Scientist: The target is the PspA-associated protein PspAA from Acidiphilium: MIIRIMGHGQINLADDFAADLTDIDNTLIQAVNADDATRFTAALERLHEIIGQHGKALPAGYLGSSGMIVPEPGTTLDEAHRMLAHGDLSLPGTEGASR

The starting minibinder is: MSKREEAKEIVDKIMDKYKDEIPSYEKIINSMNLSPEEKRAIVREVDDYLFDKIYQELKSGNYKPDYSLHIVYAILEDFLTEELKKIAESQ

Computed backbone of the complex, before any changes:
């Protein structure tokens, strides 16, 4: 699957990790909804740990859309609230990467 | 109004700022004697560069959207990357 990291670019992650990413994405949403900064930070760190350990560079010249768009490393809960402001707590890709 | 429709209004404002840059990149890239692989690689770097600039603008709060910035970003990706793909595939 193709993941775009906001502010960083796109990477490829084997589809074997799709369930783990979906679980983390749901955890991020739950943490934002609960205003739980510790849980948000831990989930985001785990997301980027998986991406850093198992992500692969895309082929040279790859041009295409992402199946999931994720916050950059170090995004705080306060930044997540501003990015999810005003009546929609869904992140892109949280509903099975459908748009 | 749906969340996607609200996001499109922000996308339209952002695209007004960057529409003229895409033709400029195409002109420069097409003036270079590049292999097809090299051309696609450079267009990929332009895509990354433009999305970084747009991300910094969205973070600045200048647009103050009433909905998720991730939806705005996803729509920009679907449109802007497709325009850049046309450059990479052109003669």

Colleague: All structures and effects on binding here are computational predictions, not experimental measurements.

Scientist: What happens with lysine in place of the binder's Tyr55, tryptophan in place of Asp66 and arginine in place of Tyr73?

Colleague: That variant is expected to be a much weaker binder, with no reliable pose. Both tyrosines rest against target Met6, and Tyr55 also hydrogen-bonds to target Glu72. Putting charges on that nonpolar patch may be costly, though the substitutions aren't separated.

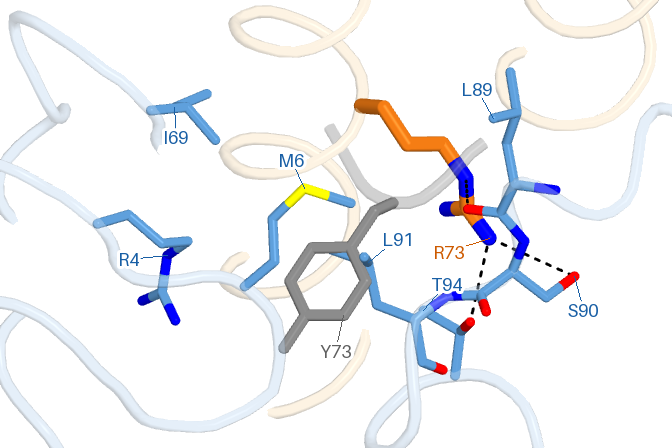
Arginine in place of Tyr73 near target Arg4, Met6 and Ile69, with the old side chain gray, the new orange and the target blue. Here and below, any dashes link polar atoms that lie close in one sampled model; the text follows the consensus of the predictions, so the two can differ.

Scientist: And phenylalanine in place of Arg40, lysine in place of Ala74 and leucine in place of Glu77?

Colleague: The predicted effect is strongly negative, and the placement becomes uncertain. Glu77 forms salt bridges with target Arg4 and Arg99 and hydrogen bonds with target Gln10 and Ser66. Leucine can do neither, which makes it one suspect among the three.

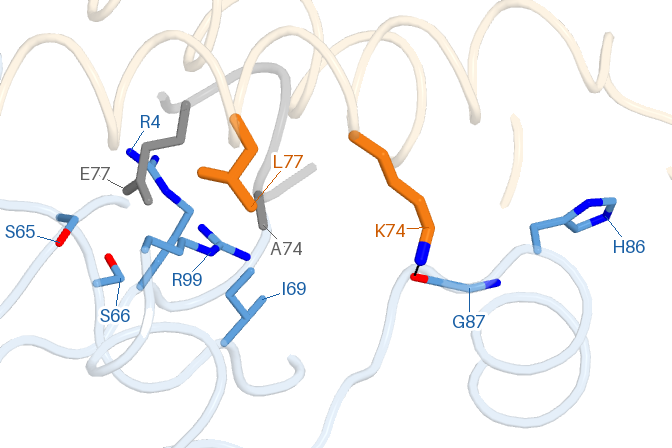
Leucine in place of Glu77 and lysine in place of Ala74, with target Arg4, Ser66 and Arg99.

Scientist: What about phenylalanine in place of Pro65 alone?

Colleague: It is predicted to weaken binding greatly, leaving no dependable pose. Contacts don't explain this, since the proline has no lasting ones with the target. Its rigid ring may shape the loop before the binder's third helix.

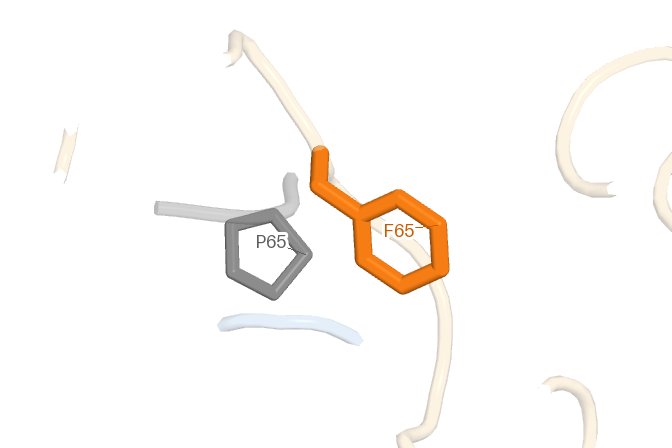
Phenylalanine in place of Pro65, with no target residue close enough to draw.

Scientist: Lysine in place of Arg40, with alanine in place of Ser68?

Colleague: The pair is predicted to be highly deleterious, and the model cannot settle on a complex. Arg40 lies against target Gly61, while Ser68 only grazes the target around Met83. Those modest contacts offer no clear explanation.

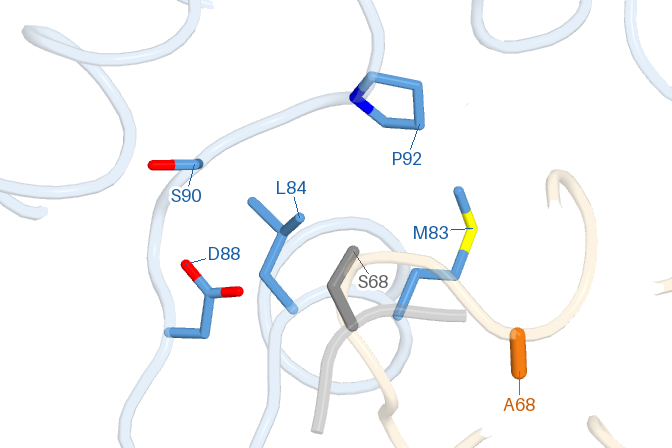
Alanine in place of Ser68, laid onto the earlier pose near target Met83 and Leu84.

Scientist: How about asparagine in place of Asp52 and valine in place of Tyr67?

Colleague: This variant is expected to be a stronger binder and becomes the reference. Asp52, on the second helix, hardly reaches target Gly7, whereas asparagine sits against Gly7 and His8 and hydrogen-bonds to the His8 backbone. An amide can donate a hydrogen bond where a carboxylate cannot, which may help. Val67, which brushes target Arg82, could also contribute.

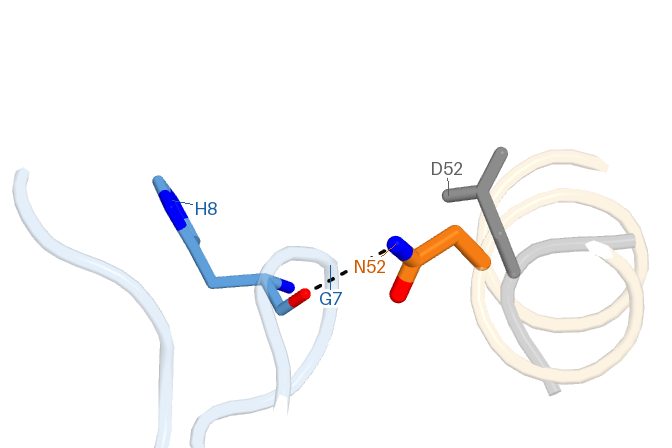
Asparagine in place of Asp52, beside target Gly7 and His8.

Scientist: From that reference, arginine in place of Glu77?

Colleague: The predicted effect is severely negative, with no trustworthy pose. The glutamate pairs with target Arg4 and hydrogen-bonds to target Ser66. Reversing the charge presumably turns attraction into repulsion, and here one substitution suffices.

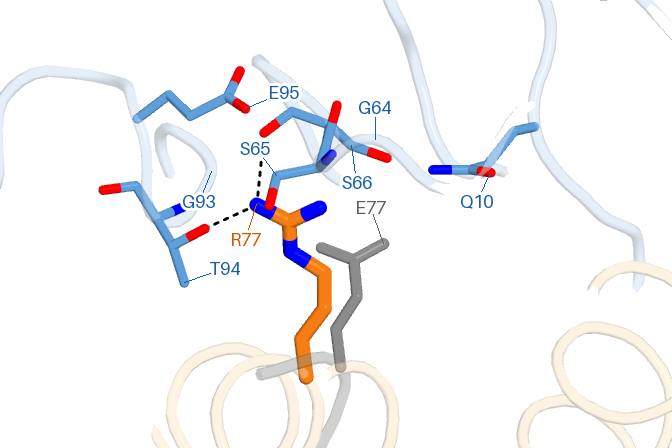
Arginine in place of Glu77, near target Gln10, Ser65 and Ser66.

Scientist: Tyrosine in place of Asp48, alanine in place of Glu77 and leucine in place of Lys85?

Colleague: Together they are predicted to weaken binding sharply, and the pose is unresolved. Asp48 is marginal, and Lys85 touches target Leu63 and bonds to its backbone. Alanine cannot supply Glu77's polar links, a loss shared by every replacement so far at that position.

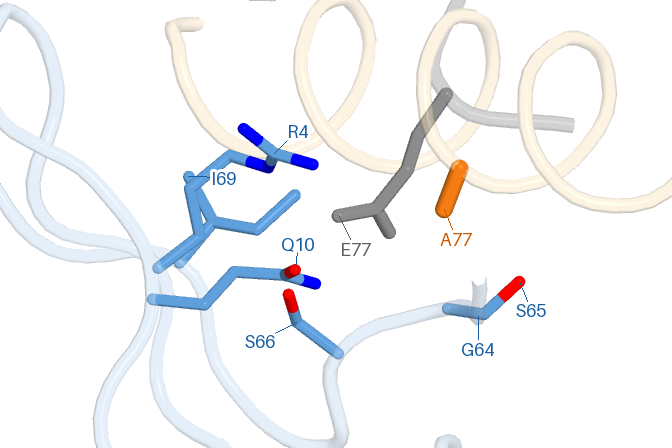
Alanine in place of Glu77, laid onto the earlier pose beside target Arg4 and Ser66.

Scientist: Tyrosine in place of Asp78?

Colleague: That is predicted to be neutral, so the reference stays. The aspartate only skims target Ser65, and tyrosine finds no steady partner, suggesting little depends on this position.

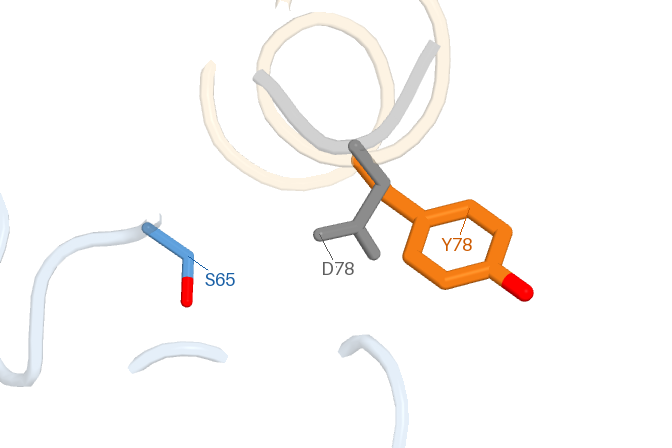
Tyrosine in place of Asp78, near target Ser65.

Scientist: Arginine in place of Thr81?

Colleague: It is expected to be a far weaker binder. Threonine rests on target Leu63; arginine instead hydrogen-bonds to target Ser65. The binder shifts, Val43 leaving target Leu63 and Leu69 leaving target Met83. The new bond apparently cannot repay that lost packing.

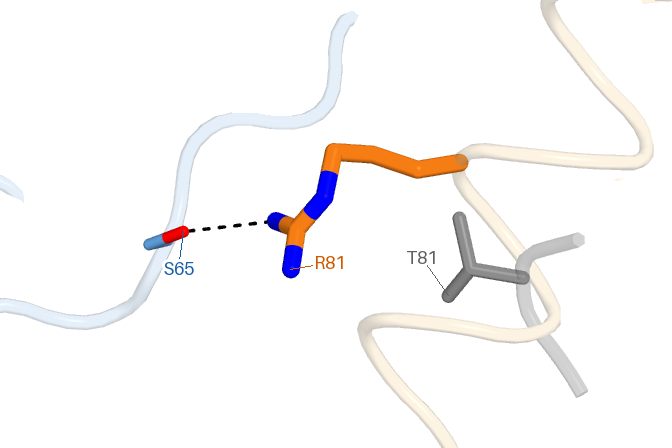
Arginine in place of Thr81 near target Ser65, with the old binder laid onto the new pose.

Scientist: Phenylalanine in place of Lys59?

Colleague: This is predicted to be very deleterious, and no convincing pose emerges. Lys59, on the second helix, forms salt bridges with target Glu72 and Glu79. An uncharged ring probably suits that acidic patch poorly.

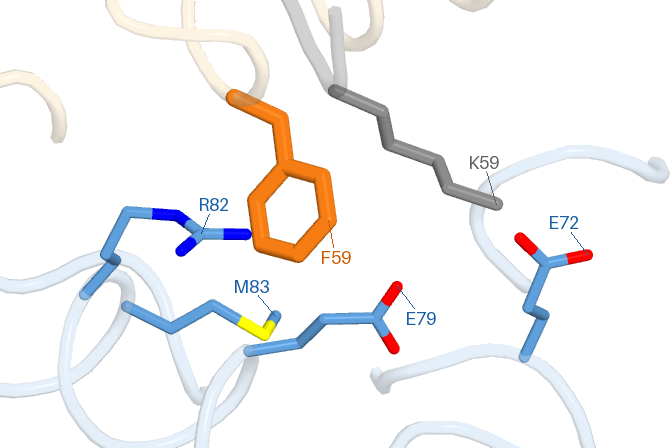
Phenylalanine in place of Lys59, near target Glu72 and Glu79.

Scientist: Glutamate in place of Ala74?

Colleague: The predicted effect is positive, making this the new reference. Both side chains only brush target Ile69, and glutamate also grazes target Pro92. Binder Phe51 gains packing on target Met6, but other contacts disappear, including Lys59's bridge to target Glu79. The reason for the gain is unclear.

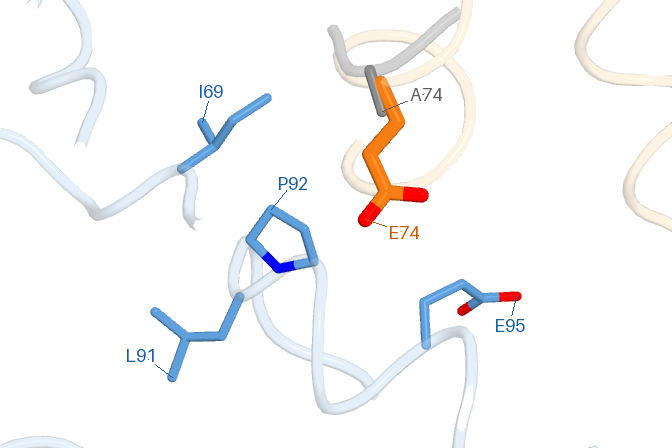
Glutamate in place of Ala74, near target Ile69 and Pro92.

Scientist: Valine in place of Ala41, lysine in place of Arg44 and isoleucine in place of Asp47?

Colleague: These are predicted to strengthen binding, and all three carry forward. In a shifted pose, valine reaches target Ala60 more fully than alanine. Lysine keeps the hydrogen bond to target Gln10 and lies along target Gly61 and Tyr62, though near the like-charged target Arg4. Isoleucine gives up Asp47's salt bridge to that arginine, while binder Arg40 gains contact with target Leu63. A closer fit to this loop may outweigh the charge costs, but no single substitution can be credited.

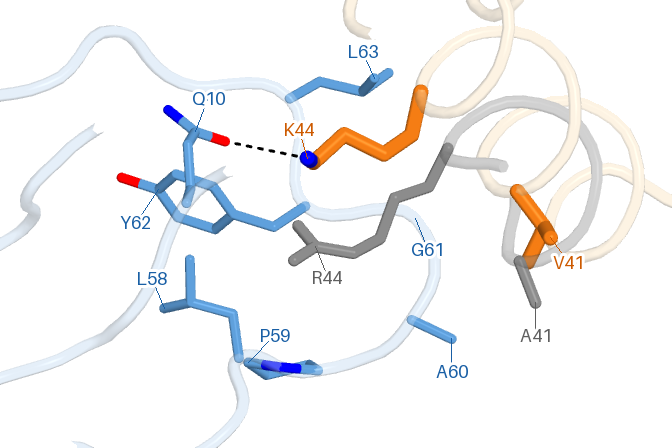
Lysine in place of Arg44 and valine in place of Ala41, with target Gln10, Ala60 and Tyr62.

Scientist: Isoleucine in place of Val43, tyrosine in place of Gln56 and isoleucine in place of Thr81?

Colleague: The predicted effect is negligible, and the reference stands. Position 43 still meets target Leu63, position 81 moves from target Gly64 to Ser65, and Tyr56 adds a hydrogen bond to target Glu72. Lys85 loses target Leu63, so gains and losses may cancel.

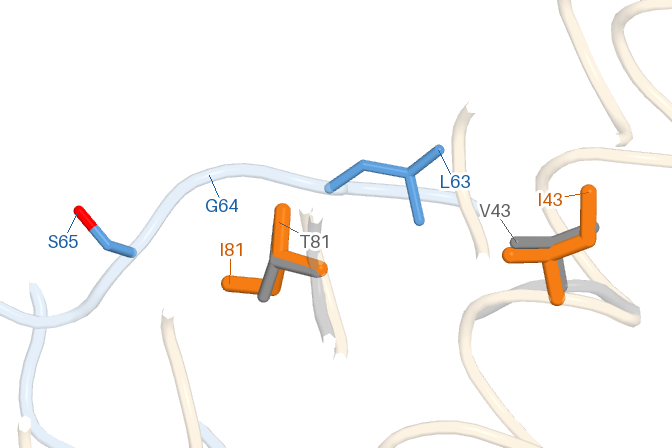
Isoleucines in place of Thr81 and Val43 near target Leu63 and Ser65, with the old binder overlaid.

Scientist: Lysine in place of Asn52, alanine in place of Glu57 and lysine in place of Leu69?

Colleague: That variant is expected to be a weaker binder. Lys52 still touches target Gly7 but loses asparagine's hydrogen bonds to the Gly7 and His8 backbone, a plausible cause. Position 57 stays clear of the target, while Lys69 keeps leucine's contact with target Met83 and bonds to the backbone of target Arg82.

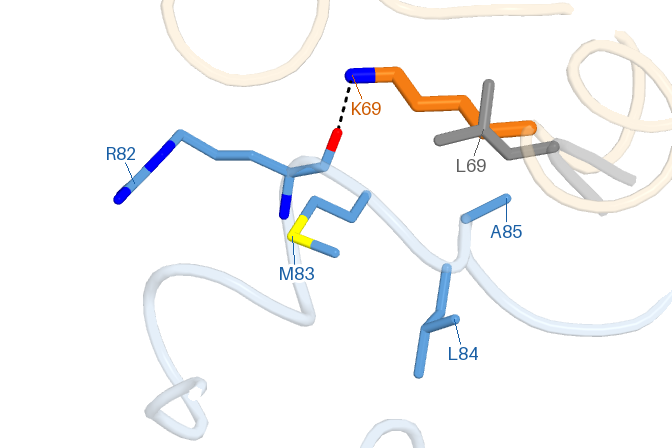
Lysine in place of Leu69 near target Arg82 and Met83, with the old binder overlaid.

Scientist: Glutamate in place of Leu69 and isoleucine in place of His70?

Colleague: They are predicted to be neutral. The pose shifts, and glutamate retains target Arg82 but loses Met83. Isoleucine settles against target Ile69 and Met83, which histidine scarcely reaches, perhaps compensating.

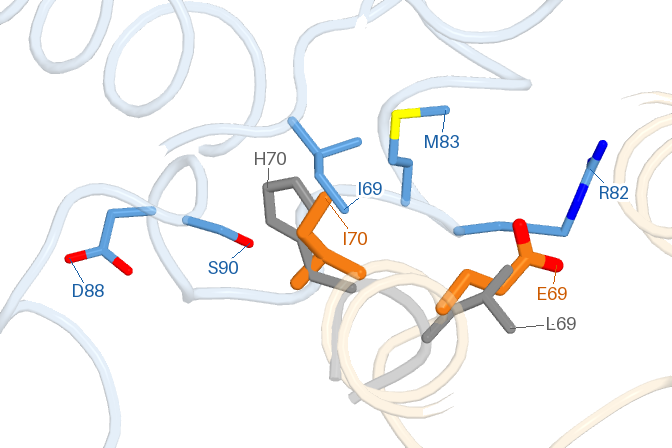
Isoleucine in place of His70 and glutamate in place of Leu69, near target Ile69, Arg82 and Met83, with the old binder overlaid.

Scientist: Lysine in place of Asp66, with glutamate in place of Leu69?

Colleague: Predicted binding is essentially unchanged. Position 66 loses its faint contact with target Ala85 and His86, and Glu69 keeps only target Met83. Leucine seems dispensable here.

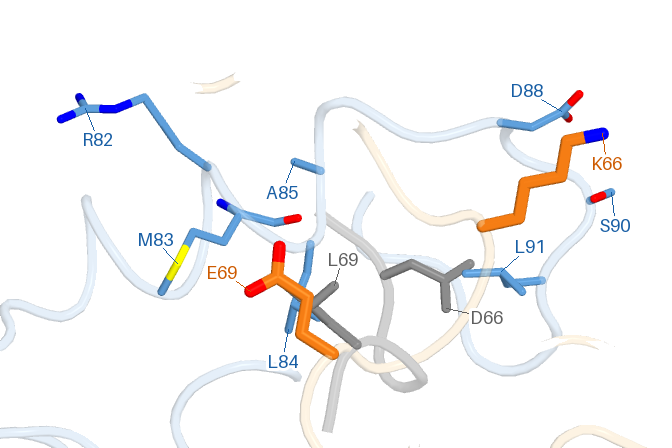
Glutamate in place of Leu69 and lysine in place of Asp66, near target Met83 and Ala85.

Scientist: Which design is best overall?

Colleague: The reference carrying Val41, Lys44, Ile47, Asn52, Val67 and Glu74, which is expected to be a much stronger binder than the start: MSKREEAKEIVDKIMDKYKDEIPSYEKIINSMNLSPEEKRVIVKEVIDYLFNKIYQELKSGNYKPDVSLHIVYEILEDFLTEELKKIAESQ

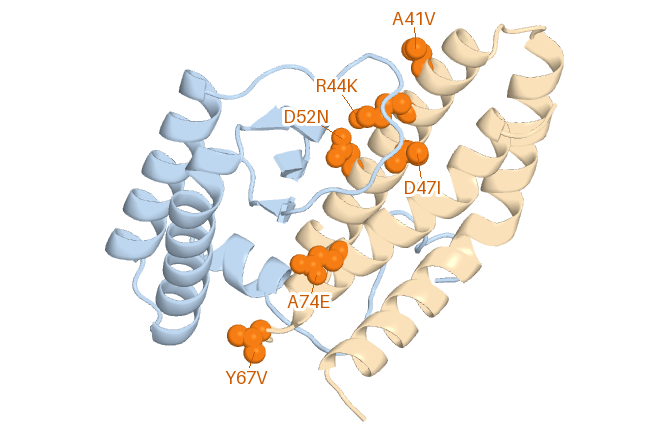
The final complex, with the target pale blue, the binder pale orange and the changed side chains as orange spheres.

Scientist: What does this target want from a binder?

Colleague: The predictions favor an acid at binder position 77, facing target Arg4 and Ser66, and a positive side chain at 59, facing target Glu72. They also favor keeping Pro65, and avoiding arginine at 77 or 81 and phenylalanine at 59.

With less certainty, since substitutions came in groups, they favor tyrosines at 55 and 73 over target Met6, asparagine at 52 for the backbone of target Gly7 and His8, and compact nonpolar residues at 41 and 43 against target Ala60 and Leu63. In the final model, Lys44 bonds to target Gln10, while Asp48 and Phe51 engage target Arg4. Glutamate at 74 is predicted to be beneficial for unclear reasons, and positions 69 and 78 appear more tolerant.